The binder covers a helical face of a UBC core domain-containing protein from Pichia, along with the neighbouring loops. This surface mixes nonpolar and aromatic side chains with charged ones. The structures and binding effects described here all come from computation, and none from experiment.

Target sequence: MSSAAHKRLLKEVHQTADPASLPDSIVSLHPRSESDLHNWVAVIHPSASSGSLYAAGYFRLLICVPPAYPLEPPQIRFDVDNPAGAGAGAKDPICRQIPHCNVDFKTGEICLDILKPDCWSPAWTLQTAVLAIVVLLDNQEPDSPLNVDMANLFRLDDQTAIRSVINYYVHRPV

Starting binder, a 69-residue minibinder: DEIFKEYPESEKAYVGIFRIGYEENEKDEEVLEGYKKAIKEYVKKRFSHLSEEEQEEAIDILIDYFENQ

A model of the two together, with the target as the first chain:
């Protein structure tokens, strides 16, 4: 089990090592430490050409890979705990508050079907999972919310409020 | 007050998100001013058909609601 996970993760390290090989919306995806392949960090930047409401933002994802990977999905959340936001670097500030129907505003927890054990496929990779989160940003599901207030705005179709909230937090990075 | 005679659920949700964000940012005064600016811009867009006086009344109502949560 851990040997199969380790072999798979080494393969994925090689596949993601060159940022130029990543989809445009994935700025980086790598293990947090060379000695620990079960904890990864990603930075995503949704494409402006997709019309994303989040297009101005950079978002950090924390990825915990279980011992039974790839038979079990990775556990992924937005990094909302950035007390070092002052030291996070000024060039590409990370947005730590993500107003989205399917993201817990306080914890960064993500509700996405493919990350659930029942819907996960061992054929998918960490890159596939991260890309699915990029897609989720543009495809909010108000019927299974982790953020009830955002879901209410979507159900009522108050586009002015939705754009106001997202724009505020995207342009006020950590 | 006629503007919000039927206070829509969307305005409540909108202010609520900002209230949670304000508390998660340790109630910083600069963050508070940013929320007030966002509320002002929201009202001017959402209620662009109203007079400037009516828009200012709506802004005051939403800011008061935010501050009294």
């Amino acid at each position: 089990m851990s040997s199969a996970a380790h072999k798979r993760l080494l393969k994925e390290v090689h596949q993601t090592a060159d940022p130029a090989s990543l989809p445009d919306s994935i700025v980086s995806l790598h293990p947090r430490s060379e000695s620990d392949l079960h904890n990864w960090v990603a930075v995503i930047h949704p494409s402006a050409s997709s019309g994303s409401l989040y297009a101005a933002g950079y978002f950090r994802l924390l990825i915990c890979v279980p011992p039974a990977y790839p038979l079990e999905p990775p556990q992924i959340r937005f990094d909302v705990d950035n007390p070092a936001g002052a030291g996070a670097g000024a060039k590409d500030p990370i947005c730590r508050q993500i107003p989205h129907c399917n993201v817990d505003f306080k914890t960064g927890e993500i509700c996405l079907d493919i990350l659930k054990p029942d819907c996960w496929s061992p054929a998918w990779t960490l890159q596939t999972a991260v890309l699915a989160i990029v897609v989720l940003l543009d495809n909010q599901e108000p019927d299974s919310p982790l953020n009830v207030d955002m879901a209410n705005l979507f159900r009522l179709d108050d586009q002015t409020a939705i754009r106001s909230v997202i724009n505020y937090y995207v342009h006020r990075p950590v | 007050d006629e503007i919000f005679k039927e206070y829509p659920e969307s305005e409540k949700a909108y202010v609520g998100i900002f209230r949670i964000g304000y508390e998660e940012n340790e109630k910083d005064e600069e963050v508070l001013e940013g929320y007030k600016k966002a509320i002002k811009e929201y009202v001017k867009k959402r209620f662009s058909h109203l007079s400037e006086e009516e828009q200012e009344e709506a802004i005051d109502i939403l800011i008061d609601y935010f501050e009294n949560q």

The binder docks through its second and third helices. Every replacement is in the binder, and the contact partners named are the target's.

## Positions 17 and 18

I17 rests against target F105, D149, M150 and V165, and F18 against V165, Y168 and Y169. What happens with I17->R and F18->M? The mutant is predicted to bind far worse, and no reliable pose emerges. Burying a charge among largely nonpolar groups is probably costly, though losing the ring may also matter.

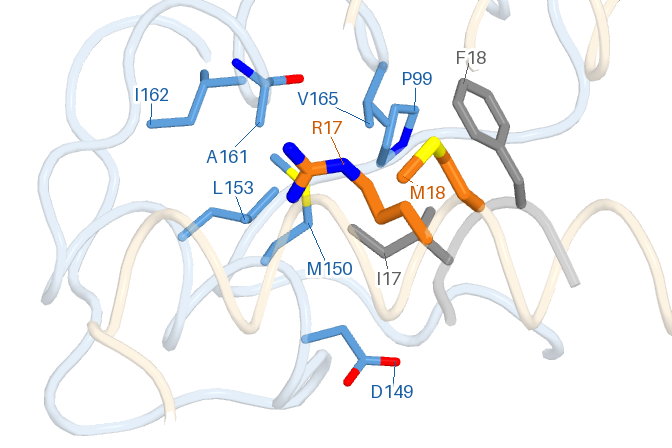
I17->R and F18->M, overlaid on the earlier pose near target M150 and V165, with old side chains gray, new ones orange and target residues blue. Throughout, dashed lines are the polar contacts of just the one model drawn; the discussion ignores those that don't recur across predictions.

## Positions 14 and 16

Y14 touches target A161, S164 and V165, hydrogen bonding to S164, while G16 only grazes D149. How do Y14->L and G16->R fare? Together they are predicted to boost binding greatly, and both are kept. L14 retains A161 and V165, and R16 forms a salt bridge with D149. Either the charge pair or the more compact nonpolar side chain could be responsible.

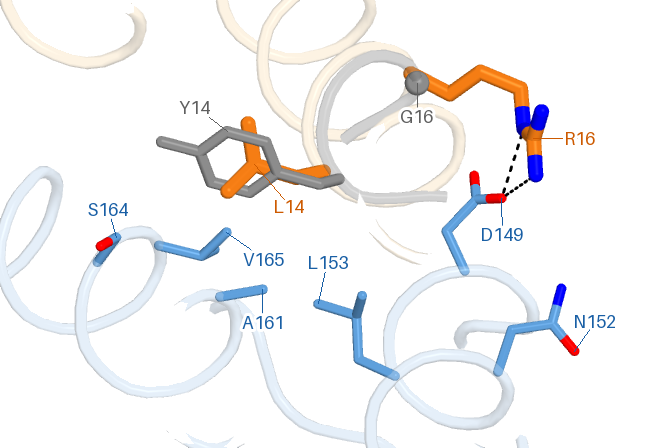
Y14->L and G16->R with target D149, A161, S164 and V165.

## Position 31

V31 scarcely reaches target Y168 and R172. What does V31->H do? Predicted binding is about level with the best design so far, so valine stays. Histidine hydrogen bonds to R172 and touches V174, but these peripheral contacts apparently add little.

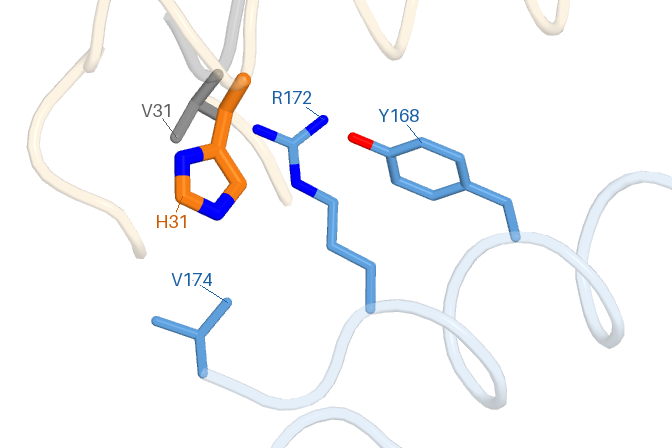
V31->H with target Y168, R172 and V174.

## Positions 17 and 35

I17 sits against target F105, D149, M150 and V165. Y35 lies on Y168 and Y169, hydrogen bonding to Y169 and R172. What follows from I17->V and Y35->F? This mutant is expected to be a weaker binder and is set aside. The shorter valine loses F105, and phenylalanine keeps the ring contacts without the hydrogen bonds. Either loss may count.

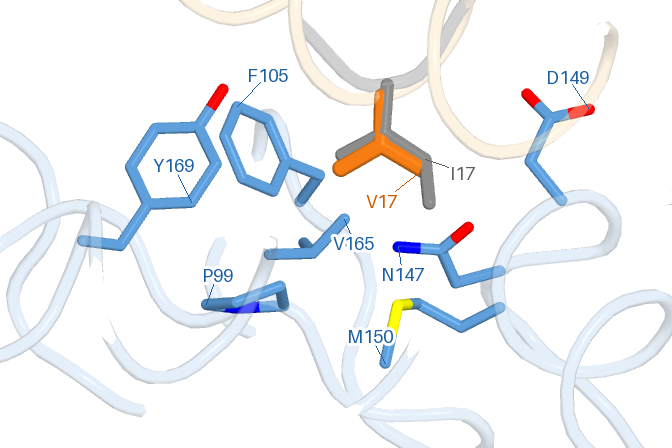
I17->V with target F105, D149, M150 and V165.

## Positions 17 and 45

K45 just brushes target T160, and I17 has the same four neighbours. How does I17->V do alongside K45->E? The pair is predicted to diminish binding sharply. E45 gains a salt bridge with target R163, but V17 again misses F105, which makes the shortened side chain a suspect.

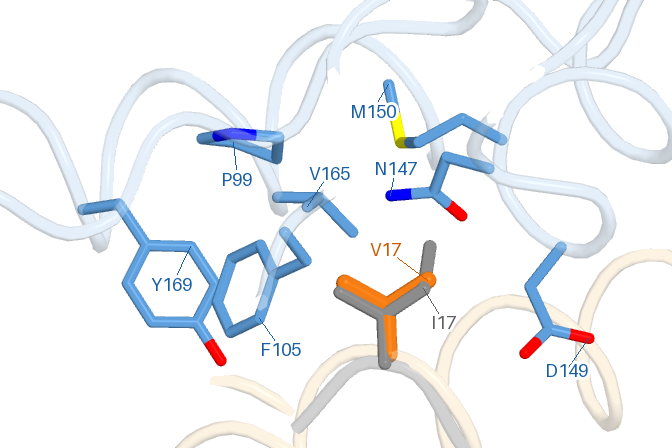
I17->V with target F105, M150, V165 and Y169.

## Positions 13 and 45

A13 contacts target D149 and L153, and K45 again has only its light touch on T160. What about A13->S with K45->E? This mutant is predicted to bind better and becomes the best design so far. Serine keeps alanine's contacts and adds a hydrogen bond to N152, while E45 pairs with R163. Both plausibly suit their polar neighbours, and the result adds to the suspicion against V17.

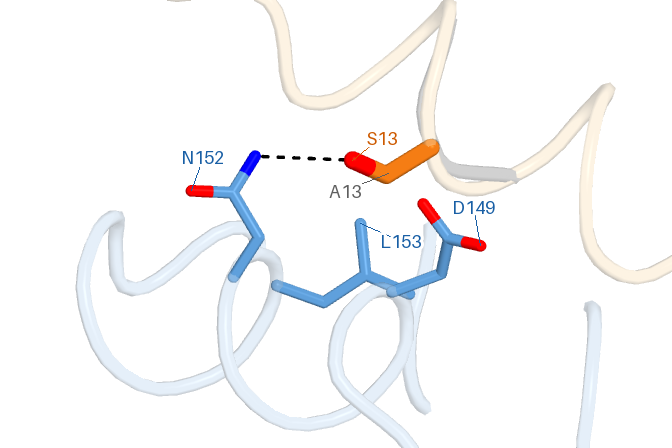
A13->S with target D149, N152 and L153.

## Positions 21 and 42

The backbone of G21 hydrogen bonds to target Q97. Y42 hydrogen bonds to D158 and covers T160 and A161. Where do G21->A and Y42->H lead? The mutant is far inferior by the score. A21 meets Y169 and H42 bonds to S164, but both original hydrogen bonds vanish. Binder I17 also loses F105, suggesting a shifted helix.

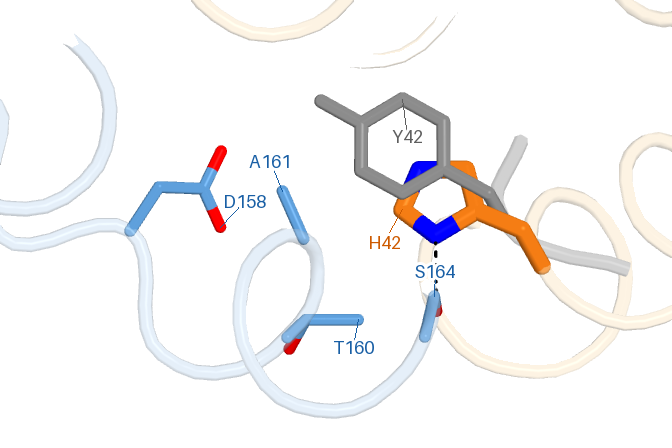
Y42->H with target D158, T160, A161 and S164.

## Positions 18 and 24

F18 nestles against target V165, Y168 and Y169, and E24 leans on K106. What comes of F18->K and E24->P? They are expected to hurt binding badly, and the complex cannot be modelled with confidence. Lysine brings charge to a nonpolar patch and proline tends to disrupt helices, so either could be the cause.

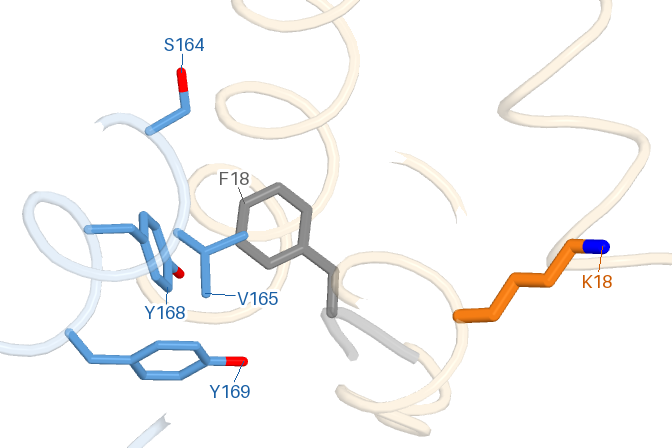
F18->K, overlaid on the earlier pose, with target V165, Y168 and Y169.

## Position 35

Y35 contacts target Y168 and Y169, with a hydrogen bond to the latter. What is the effect of Y35->T? The mutant is superior by the score, so threonine is carried forward. It hardly touches Y168, and the contacts do not explain the gain. Perhaps a smaller side chain lets the rest of the interface settle.

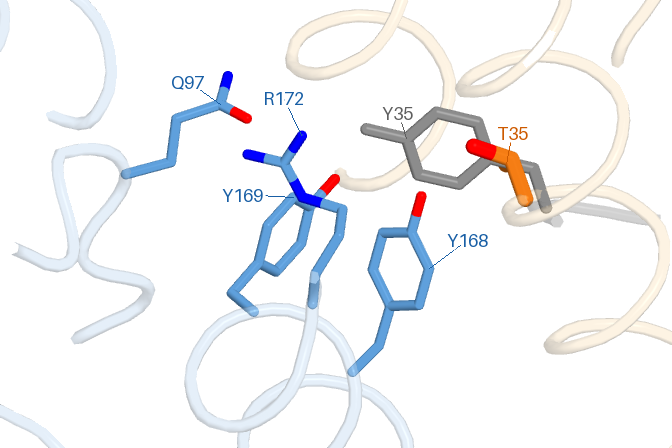
Y35->T with target Y168, Y169 and R172.

## Positions 18 and 42

F18 occupies the patch of target V165, Y168 and Y169. Y42 bonds to D158 and lies over T160, A161 and S164. How do F18->H and Y42->I compare? Predicted binding is much worse, with no dependable pose. Histidine is more polar than phenylalanine and isoleucine lacks tyrosine's hydroxyl, so both may be poor substitutes.

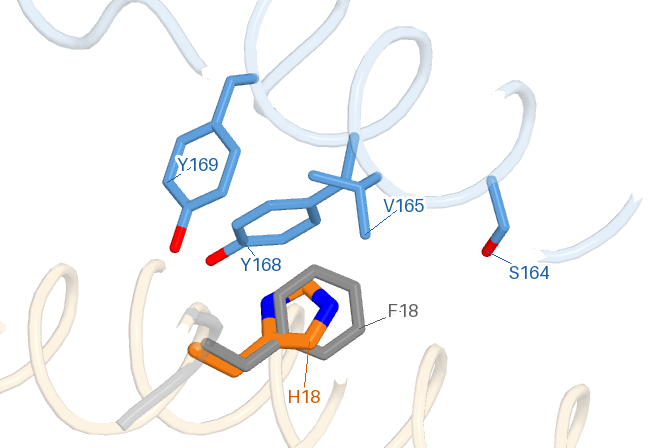
F18->H with target V165, Y168 and Y169.

## Positions 6 and 35

E6 has no lasting contact with the target, and T35 skims Y168. What do E6->K and T35->F bring? A weaker binder is expected. K6 makes no steady contact either. F35 reaches Y168 and Y169, but binder I17, E24 and N25 lose F105, K106 and R96 respectively. A ring here may nudge the second helix off the target's loops.

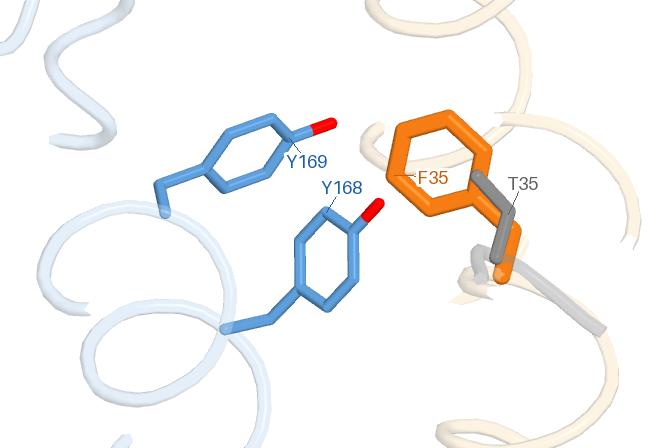
T35->F with target Y168 and Y169.

## Positions 8 and 20

P8, in a binder loop, touches target L156, and I20 lies against F105 and K106. What happens with P8->V and I20->G? The mutant is predicted to bind worse. V8 leaves L156, G20 barely meets F105, and binder I17 loses F105 too. Reduced packing is a likely reason, and glycine may also loosen the helix.

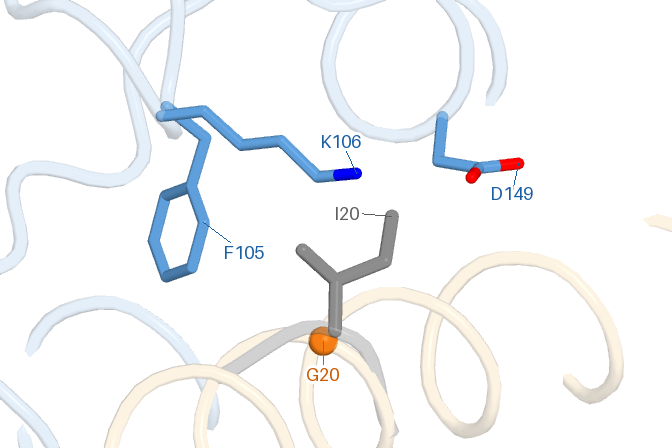
I20->G with target F105, K106 and D149.

## Positions 17 and 21

I17 fills the space by target F105, M150 and V165, while G21 bonds to Q97. How do I17->A and G21->I turn out? They are predicted to diminish binding severely, leaving the pose uncertain. Alanine probably leaves a cavity, and isoleucine may crowd a spot where the chains come close.

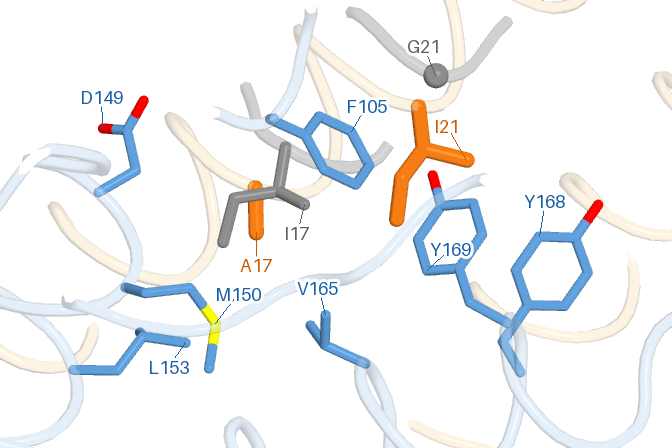
I17->A and G21->I, overlaid on the earlier pose, with target F105, M150, V165 and Y169.

## Positions 14 and 21

L14 touches target A161 and V165, and G21 has its backbone bond to Q97. What results from L14->F and G21->Y? The score ranks this mutant as far inferior. F14 adds S164, and Y21 reaches Y168, Y169 and the backbone of R172. However, the Q97 bond goes, and binder I17, F18 and I20 each lose a partner. The added bulk seems to displace existing contacts.

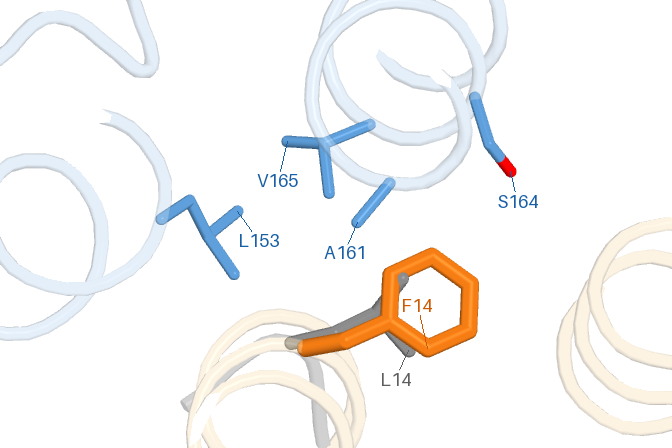
L14->F with target A161, S164 and V165.

## Positions 24 and 45

E24 rests on target K106, and E45 touches T160 and pairs with R163. What do E24->W and E45->F do? The mutant is expected to be a much weaker binder. W24 moves to Q97, whose bond with binder G21 disappears, and F45 keeps T160 without the salt bridge. Acidic side chains probably suit these positively charged neighbours better than rings do.

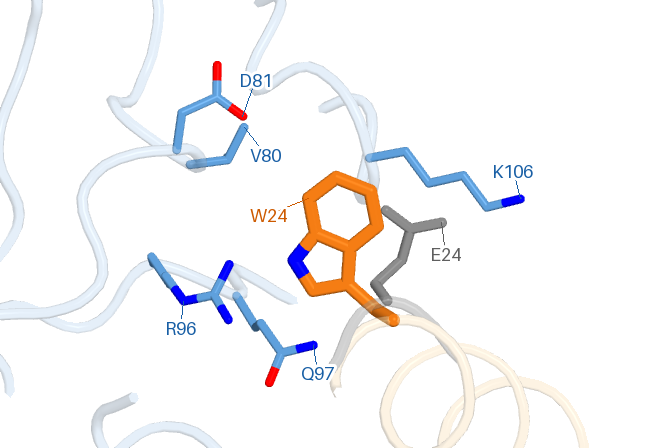
E24->W with target R96, Q97 and K106.

## Positions 18 and 42, another pairing

F18 still meets target V165, Y168 and Y169, and Y42 still bonds to D158. What about F18->L with Y42->Q? The pair is predicted to bind far worse, and no trustworthy pose is found. Leucine stays nonpolar and glutamine can hydrogen bond, so ring shape may matter at one or both sites.

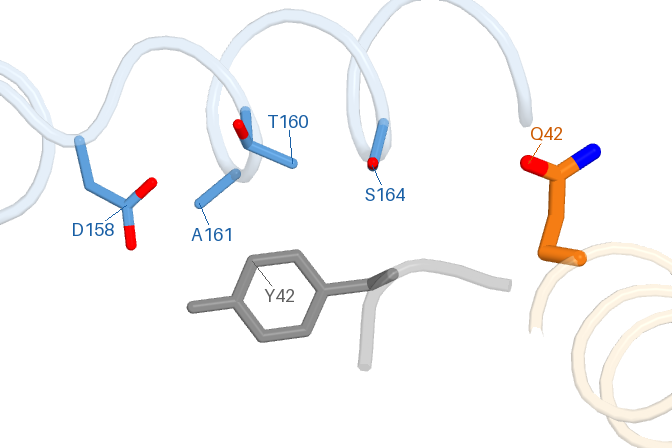
Y42->Q, overlaid on the earlier pose, with target D158, T160, A161 and S164.

## What the target asks of a binder

The best design overall carries A13->S, Y14->L, G16->R, K45->E and Y35->T. It is predicted to bind far better than the start, with a confidently modelled interface.

Final binder: DEIFKEYPESEKSLVRIFRIGYEENEKDEEVLEGTKKAIKEYVKERFSHLSEEEQEEAIDILIDYFENQ

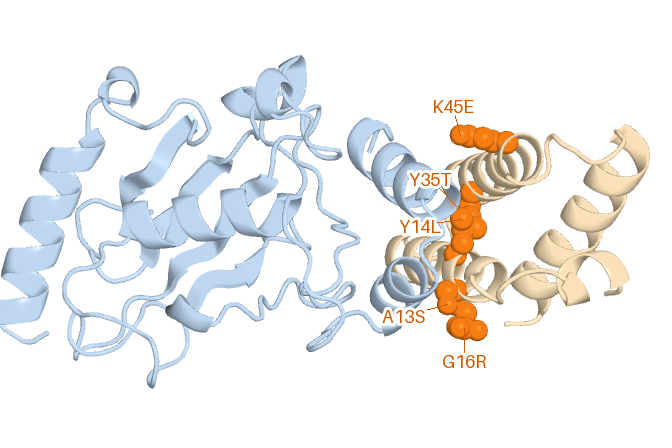
The final complex, with the target pale blue, the binder pale orange and side chains that differ from the start as orange spheres.

The predictions favor a nonpolar centre on the binder's second helix: L14 against target A161 and V165, I17 reaching F105 and M150, F18 against Y168 and Y169, and I20 on F105. Around it they favor complementary polar groups, with binder R16 facing target D149, E45 facing R163, S13 bonding to N152, and Y42 and R46 meeting D158. Small residues look best at binder positions 21 and 35.

The models argue against shortening or charging I17, replacing the rings at 18 and 42, enlarging G21, and trading E24 and E45 for aromatics. These lessons come from paired replacements, so the share of each position remains uncertain. Extra contacts alone are a poor guide, especially when they come at the expense of the binder's hold on target F105 and Q97.